Redesigning a minibinder against P53 and DNA damage-regulated protein 1

The starting design was a helical minibinder of 94 residues, set against a face of P53 and DNA damage-regulated protein 1 made of helices and strands. Nothing here was made or measured in a laboratory: all structures and binding effects are computed predictions.

Target sequence: MSRDTQFILRHLGELEQLAEEVLADKEQIVDLDRTRNGNREGLRSLIRQNRQSKPGQSKSWVCFGDMFIKLPGPTAQAMIEQDQEKLTEEIDRLHKELKPKVAKLRDMEGQKEAKGFDLTALSSDEMKAVGR

Starting binder: SDSEEKRRFAREFESLLDALDKAKKSEEIAKILEELIKLAKEFMEENPSKAAAYLYERAKELLRMIRRGRKISRTELYMLAFFLRIFVAALENE

A model of the two together, with the target as the first chain:
Amino acid sequence: MSRDTQFILRHLGELEQLAEEVLADKEQIVDLDRTRNGNREGLRSLIRQNRQSKPGQSKSWVCFGDMFIKLPGPTAQAMIEQDQEKLTEEIDRLHKELKPKVAKLRDMEGQKEAKGFDLTALSSDEMKAVGR
Amino acid sequence: SDSEEKRRFAREFESLLDALDKAKKSEEIAKILEELIKLAKEFMEENPSKAAAYLYERAKELLRMIRRGRKISRTELYMLAFFLRIFVAALENE
């Protein structure tokens, strides 16, 4: 296998791996955002319920998967509010980490097109003769 | 007393939660998961708990992924941390 062929195959493999990382990161951001949106809806209901009860007399079931944990209503509210902050922080962090990966992916895709253009540059005269 | 024992467990679980929130590398996370698994098992021996069993099984699954060299799902790690936080709060309010 020629050195140029080995370089091209290595480059394509690195490109595929980076693309998979970008897609995985985007999917994680979407999943976390869905969780944050769902919590927001549940929080509105919990706030209403807590307003209708005295603190310490309101109890709430917090569901996670198929597990239920009973907590005082104000405690559950405070924990979900803290959770919303942590979700926002994690989503922001993933966006910041994603930015350079997307930029690197675009650069590597540009290098792929430039190498393809260089390879077809020797055949450009042939294509002009045909495509005129 | 049973309440005092549960509060001791809650402090130990909370310490692991704090470490998990700060961990950045898979090796650090794996060590914390090993400790969490051990603590959850010790807790269940004295305090039967579906919540502790769930924590135990989720931590084992994440640790298995790390040991096989697979990429950790940040969503699953986040969900484990959140569940652990809820679990600690429940212990403290018993």
């Amino acid at each position: 296998m020629s050195r140029d062929t080995q370089f091209i195959l290595r480059h394509l493999g690195e490109l595929e791996q980076l693309a998979e990382e970008v897609l995985a990161d985007k999917e994680q951001i979407v999943d976390l955002d869905r969780t944050r949106n769902g919590n927001r809806e549940g929080l509105r209901s919990l706030i209403r319920q807590n307003r209708q009860s005295k603190p310490g007399q309101s109890k709430s079931w917090v569901c996670f998967g198929d597990m239920f944990i009973k907590l005082p209503g104000p405690t559950a509210q405070a924990m979900i509010e803290q959770d919303q902050e942590k979700l926002t922080e994690e989503i922001d962090r993933l966006h910041k980490e994603l930015k350079p990966k997307v930029a690197k992916l675009r650069d590597m895709e540009g290098q792929k097109e430039a190498k393809g253009f260089d390879l077809t540059a020797l055949s450009s005269d042939e294509m002009k003769a045909v495509g005129r | 007393s049973d309440s005092e024992e549960k509060r001791r467990f809650a402090r130990e679980f909370e310490s692991l939660l704090d470490a998990l929130d700060k961990a950045k590398k898979s090796e650090e996370i794996a060590k914390i998961l090993e400790e969490l698994i051990k603590l959850a098992k010790e807790f269940m021996e004295e305090n039967p708990s579906k919540a502790a069993a769930y924590l135990y099984e989720r931590a084992k699954e994440l640790l298995r992924m790390i040991r096989r060299g697979r990429k950790i799902s940040r969503t699953e790690l986040y969900m484990l941390a959140f569940f652990l936080r809820i679990f600690v709060a429940a212990l403290e309010n018993e």

The binder's fourth helix made most of the contacts. Its F82, F83 and I86 covered a hydrophobic patch around target F64 and I69, while R74 and Y78 lay against the target's helices. From the third helix, K50 and Y54 reached target M67, and D21 in the first formed a salt bridge with target K86. Each trial mutated the best design so far, the current lead, and was compared with it.

Trial 1, Y78F, gave a predicted gain and became the current lead. The tyrosine had packed against target L32, D83 and L87 and hydrogen-bonded to D83. Phenylalanine, lacking the hydroxyl, settled against target K86, L87 and E90. Giving up the hydrogen bond may have freed the ring to find a better seat.

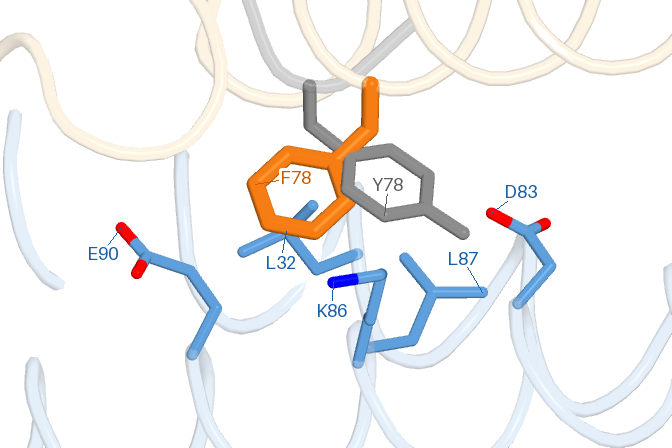
Y78F near target L32, D83, K86, L87 and E90, with the old side chain gray, the new one orange and target residues blue. Throughout, dashed lines are the polar contacts of just the one model drawn; the description keeps to bonds found in a majority of the models.

Trial 2 combined K24H, in a loop, with R74Y, and predicted binding was reduced. Histidine removed a like-charge encounter with target R93 but found no steady partner. Tyrosine still touched target L32 and E90, yet lost the arginine's salt bridge to E90 and backbone hydrogen bond to Q28, a plausible source of the cost.

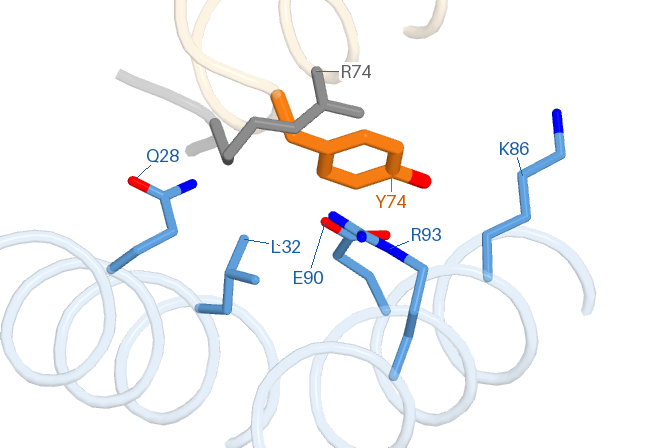
R74Y with target Q28, L32, E90 and R93.

Trial 3 paired R74Y with A89V, for a large predicted loss. The complex could not be modelled reliably, leaving no new contacts to interpret. Besides losing the arginine, the binder may have had too little room for valine where alanine had met target M79.

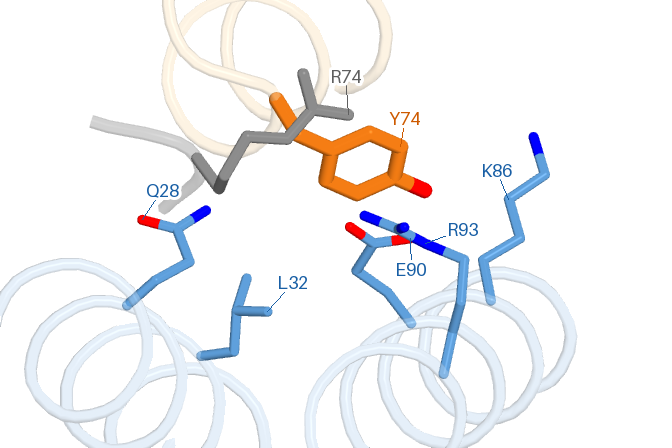
R74Y shown beside target Q28, L32, K86 and E90.

In trial 4, Y54M and F83W were predicted to destabilize the complex. Methionine kept the tyrosine's contact with target F64 and added G65 and M67. Tryptophan touched target F64 and G65 but gave up M67 and I69, suggesting an awkward fit for the larger ring.

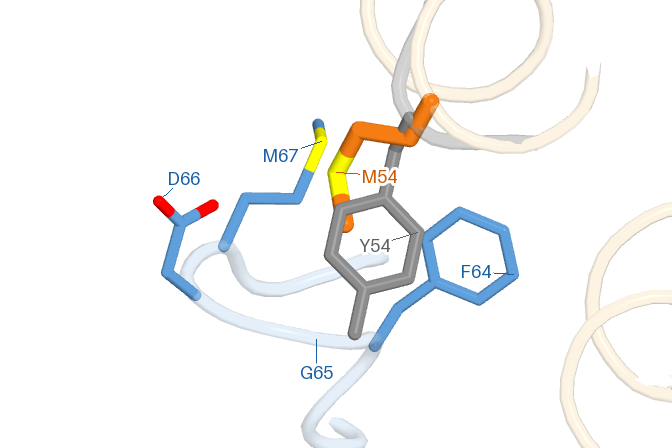
Y54M with target F64, G65, D66 and M67.

Trial 5 introduced T75S and F83K; predicted binding was essentially unchanged, and the current lead stayed. Serine rested on target D31, which threonine had only grazed. Lysine left target M67 and I69 but stayed against F64 and hydrogen-bonded to the backbone of C63, perhaps trading hydrophobic contact for a polar one.

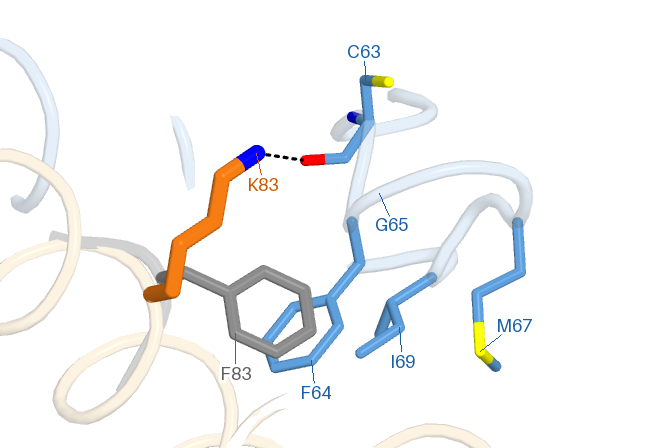
F83K with target C63, F64, G65, M67 and I69.

Trial 6, T75A with F83K, was predicted to stabilize the complex, and both mutations were carried forward. Lysine again engaged target C63 and F64, and alanine packed on target D31. Only position 75 differed from the previous trial, so alanine was preferred to serine there, possibly because it favors a helix and has no hydroxyl to bury.

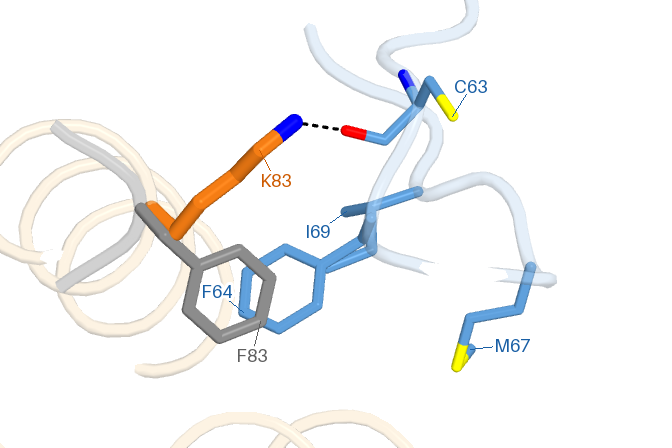
F83K with target C63, F64, M67 and I69.

Trial 7 made K50V and K83E, with a strongly negative predicted effect. Valine kept the contact with target M67. Glutamate remained on target F64, but the backbone hydrogen bond moved from target C63 to G65, and farther away the binder lost its links to target D25 and Q28. An acid may be poorly suited to a site bordered by backbone carbonyls.

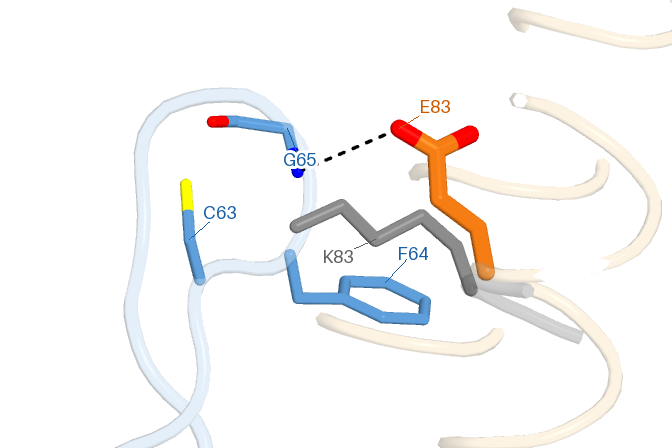
K83E with target C63, F64 and G65.

Y54W and F82M, in trial 8, produced a large predicted loss. Tryptophan abandoned target F64 and G65 for D66 and M67. Methionine touched target D83 and L87, missing M79 and I80, which the phenylalanine had covered. Salt bridges to target K86 and D25 also broke, so the disturbance seems to have spread.

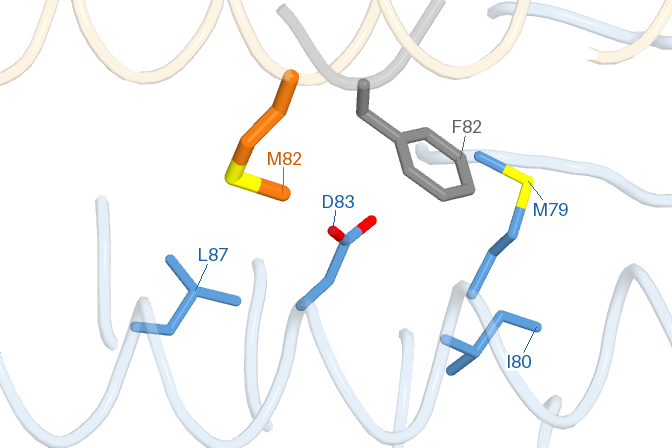
F82M with target M79, I80, D83 and L87.

With I86V and N93H in trial 9, predicted binding was improved, and this design became the current lead. Valine retained target V62, F64, I69 and L71, releasing only M79, and binder K83 now reached V62. Histidine made no lasting contact where asparagine had brushed target L71 and P72. The smaller valine may have let the helix sit more snugly, though neither mutation was tried alone.

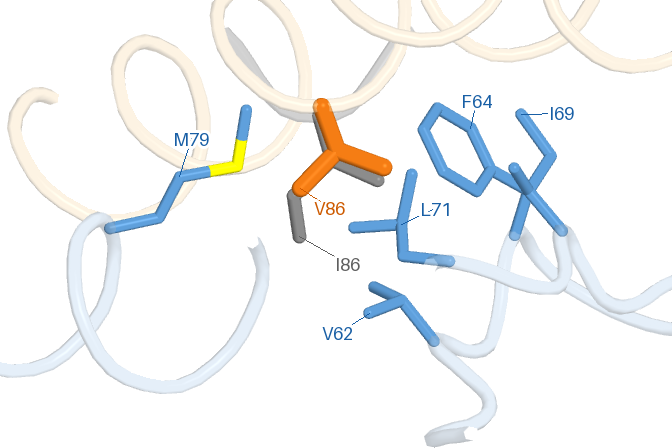
I86V with target V62, F64, I69, L71 and M79.

Trial 10 brought K24R together with Y54Q, and the predicted effect was negative. Arginine lost the lysine's contact with target R93. Glutamine left target F64 and G65, instead touching M67 and hydrogen-bonding to the backbone of D66. The salt bridge from binder D21 to target K86 also disappeared.

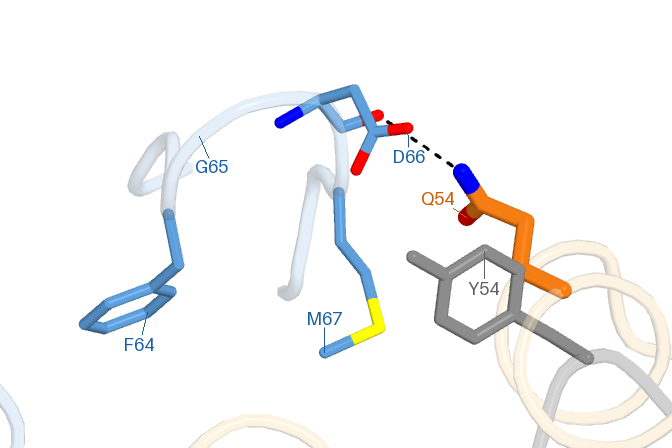
Y54Q with target F64, G65, D66 and M67.

Trial 11, D21E plus Y54Q, gave a predicted loss. Glutamate preserved the salt bridge with target K86 but not the packing against it. Glutamine again moved to target D66 and M67, and the binder shifted on the target. Keeping that salt bridge was apparently not enough.

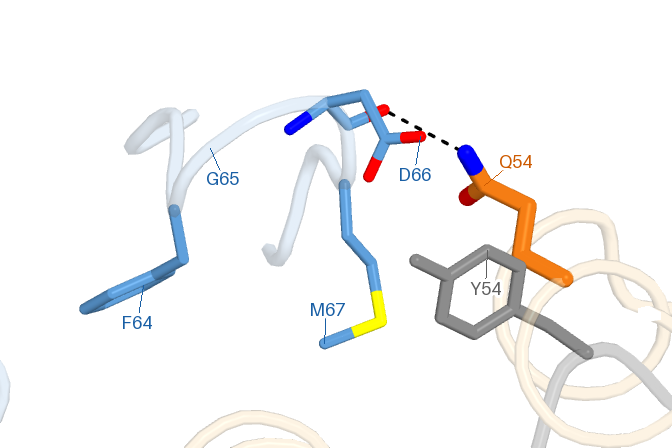
Y54Q beside target F64, G65, D66 and M67.

In trial 12, Y54Q alone was predicted to destabilize the complex greatly. The same move away from target F64 and G65 occurred, and a new salt bridge between binder K83 and target D66 did not compensate. This isolates position 54 and suggests that the tyrosine's packing is worth more than those polar contacts. The contacts do not clearly explain why adding K24R or D21E had softened the loss.

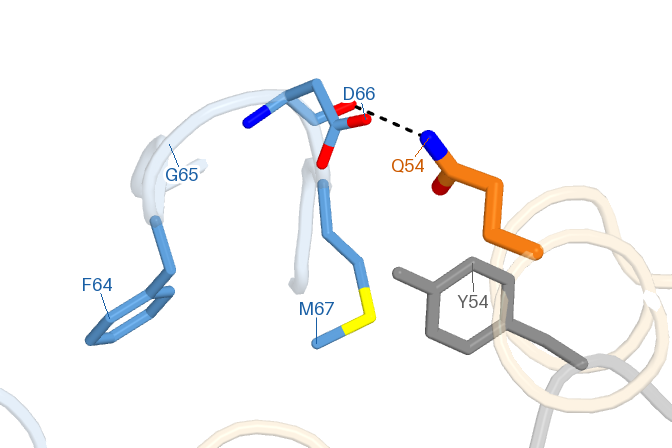
The single mutation Y54Q with target F64, G65, D66 and M67.

Trial 13 joined Y54Q to F82L, and predicted binding was sharply reduced. Glutamine behaved as before, while leucine touched only target D83, losing M79 and I80, and the binder changed position. Since Y54Q was already costly alone, the leucine's share is uncertain.

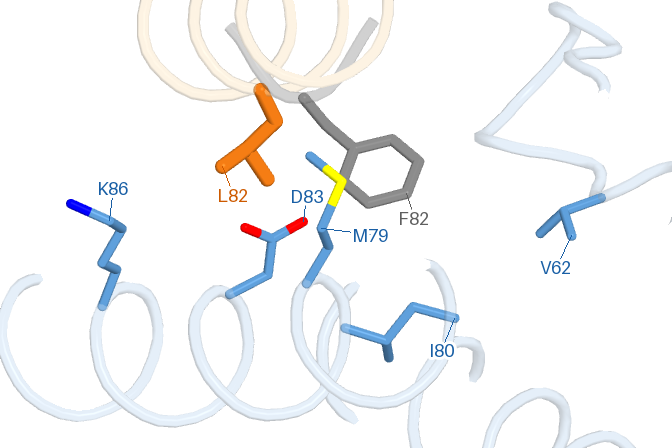
F82L with target V62, M79, I80, D83 and K86.

A51Q and Y54Q followed in trial 14, with a large predicted loss. Binder A51 had nestled against target F64 and M67; the longer glutamine reached M67, I69 and the backbone of F68. Positions 51, 54 and 55 all lost hold of target F64, which probably undermined the third helix's grip.

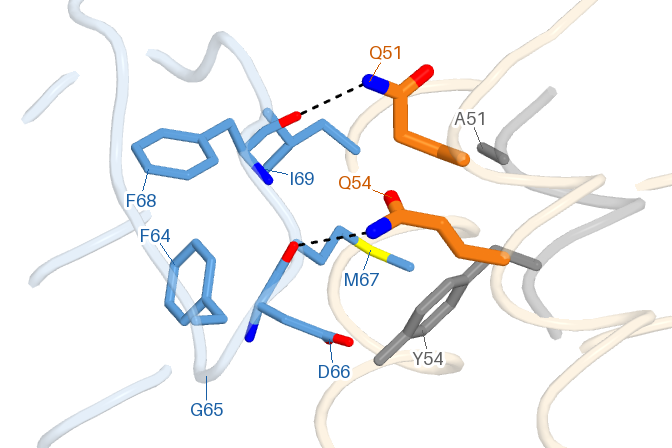
A51Q and Y54Q with target F64, G65, D66, M67, F68 and I69.

For trial 15, A51Q with F82L, the predicted effect was strongly negative. Glutamine again exchanged target F64 for I69 and a hydrogen bond to F68, and leucine traded target M79 and I80 for L87. The binder moved even with Y54 present, suggesting that at least one of the replaced residues helps set its position.

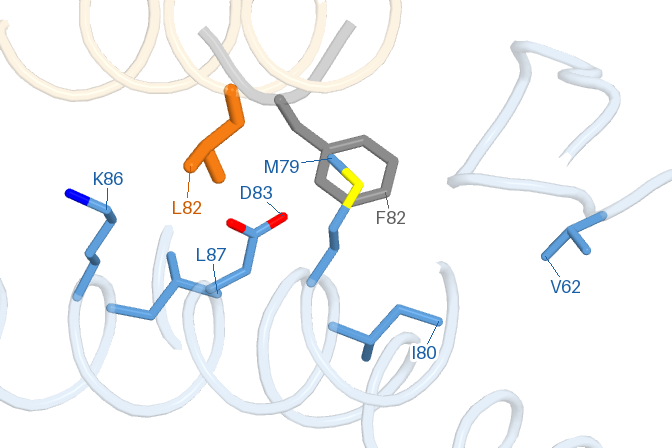
F82L with target M79, I80, D83 and L87.

Trial 16 tried Y54S and F82H, and predicted binding was much reduced. Serine hydrogen-bonded to target D66 but lost the tyrosine's packing. Histidine touched target F64 and hydrogen-bonded to D83, leaving M79 and I80. The binder was displaced, and once more new hydrogen bonds seemed a poor substitute for nonpolar contact.

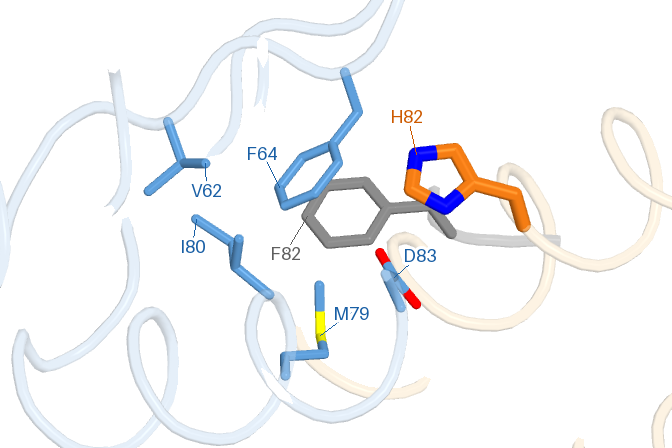
F82H with target V62, F64, M79, I80 and D83.

In trial 17, K83P and F87D caused a large predicted loss. No trustworthy arrangement of the complex emerged, so any explanation rests on chemistry. Proline tends to disrupt a helix and cannot supply the lysine's hydrogen bond to target C63, while aspartate puts a charge where phenylalanine had packed on target F64.

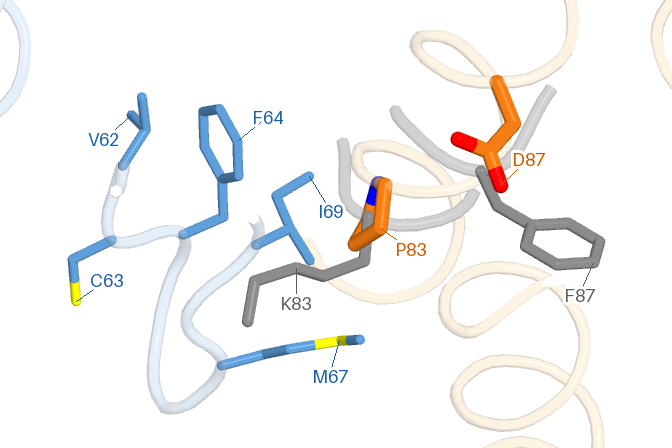
K83P and F87D with target V62, C63, F64, M67 and I69.

The best design overall came from trial 9 and carried T75A, Y78F, F83K, I86V and N93H. Its predicted binding was far better than that of the starting design, and its interface was modelled with confidence.

Final binder: SDSEEKRRFAREFESLLDALDKAKKSEEIAKILEELIKLAKEFMEENPSKAAAYLYERAKELLRMIRRGRKISRAELFMLAFKLRVFVAALEHE

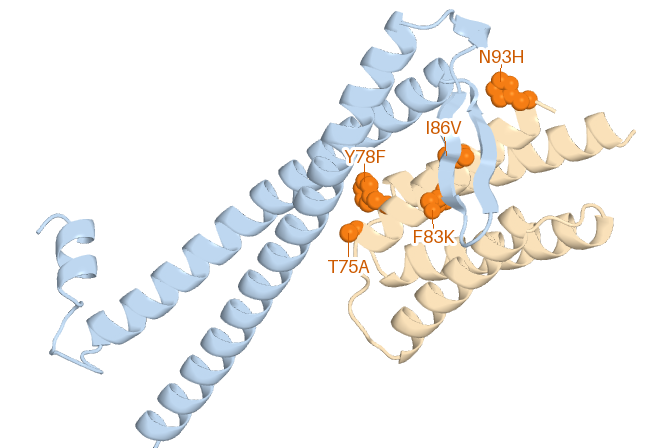
The final complex, with the target pale blue, the binder pale orange and the side chains that differ from the start as orange spheres.

The predictions favor a binder that surrounds target F64 and the neighboring strands with well-fitted side chains: small A51, aromatic Y54 and F87, nonpolar L55 and compact V86. Lysine suits binder position 83, where it can lie along F64 and bond to the target backbone. Against the target's helices, they favor phenylalanine at binder positions 78 and 82, alanine at 75, and arginine at 74 to pair with target E90, with binder D21 and K71 supplying salt bridges at the edges.

The clearest thing to avoid is glutamine at binder position 54. With less certainty, because the mutations came in pairs, the predictions also disfavor other replacements of Y54, replacing F82 or R74, enlarging A51, and placing an acid or proline at 83 or an acid at 87. New polar contacts did not make up for moving binder Y54 off target F64 or F82 off target M79 and I80.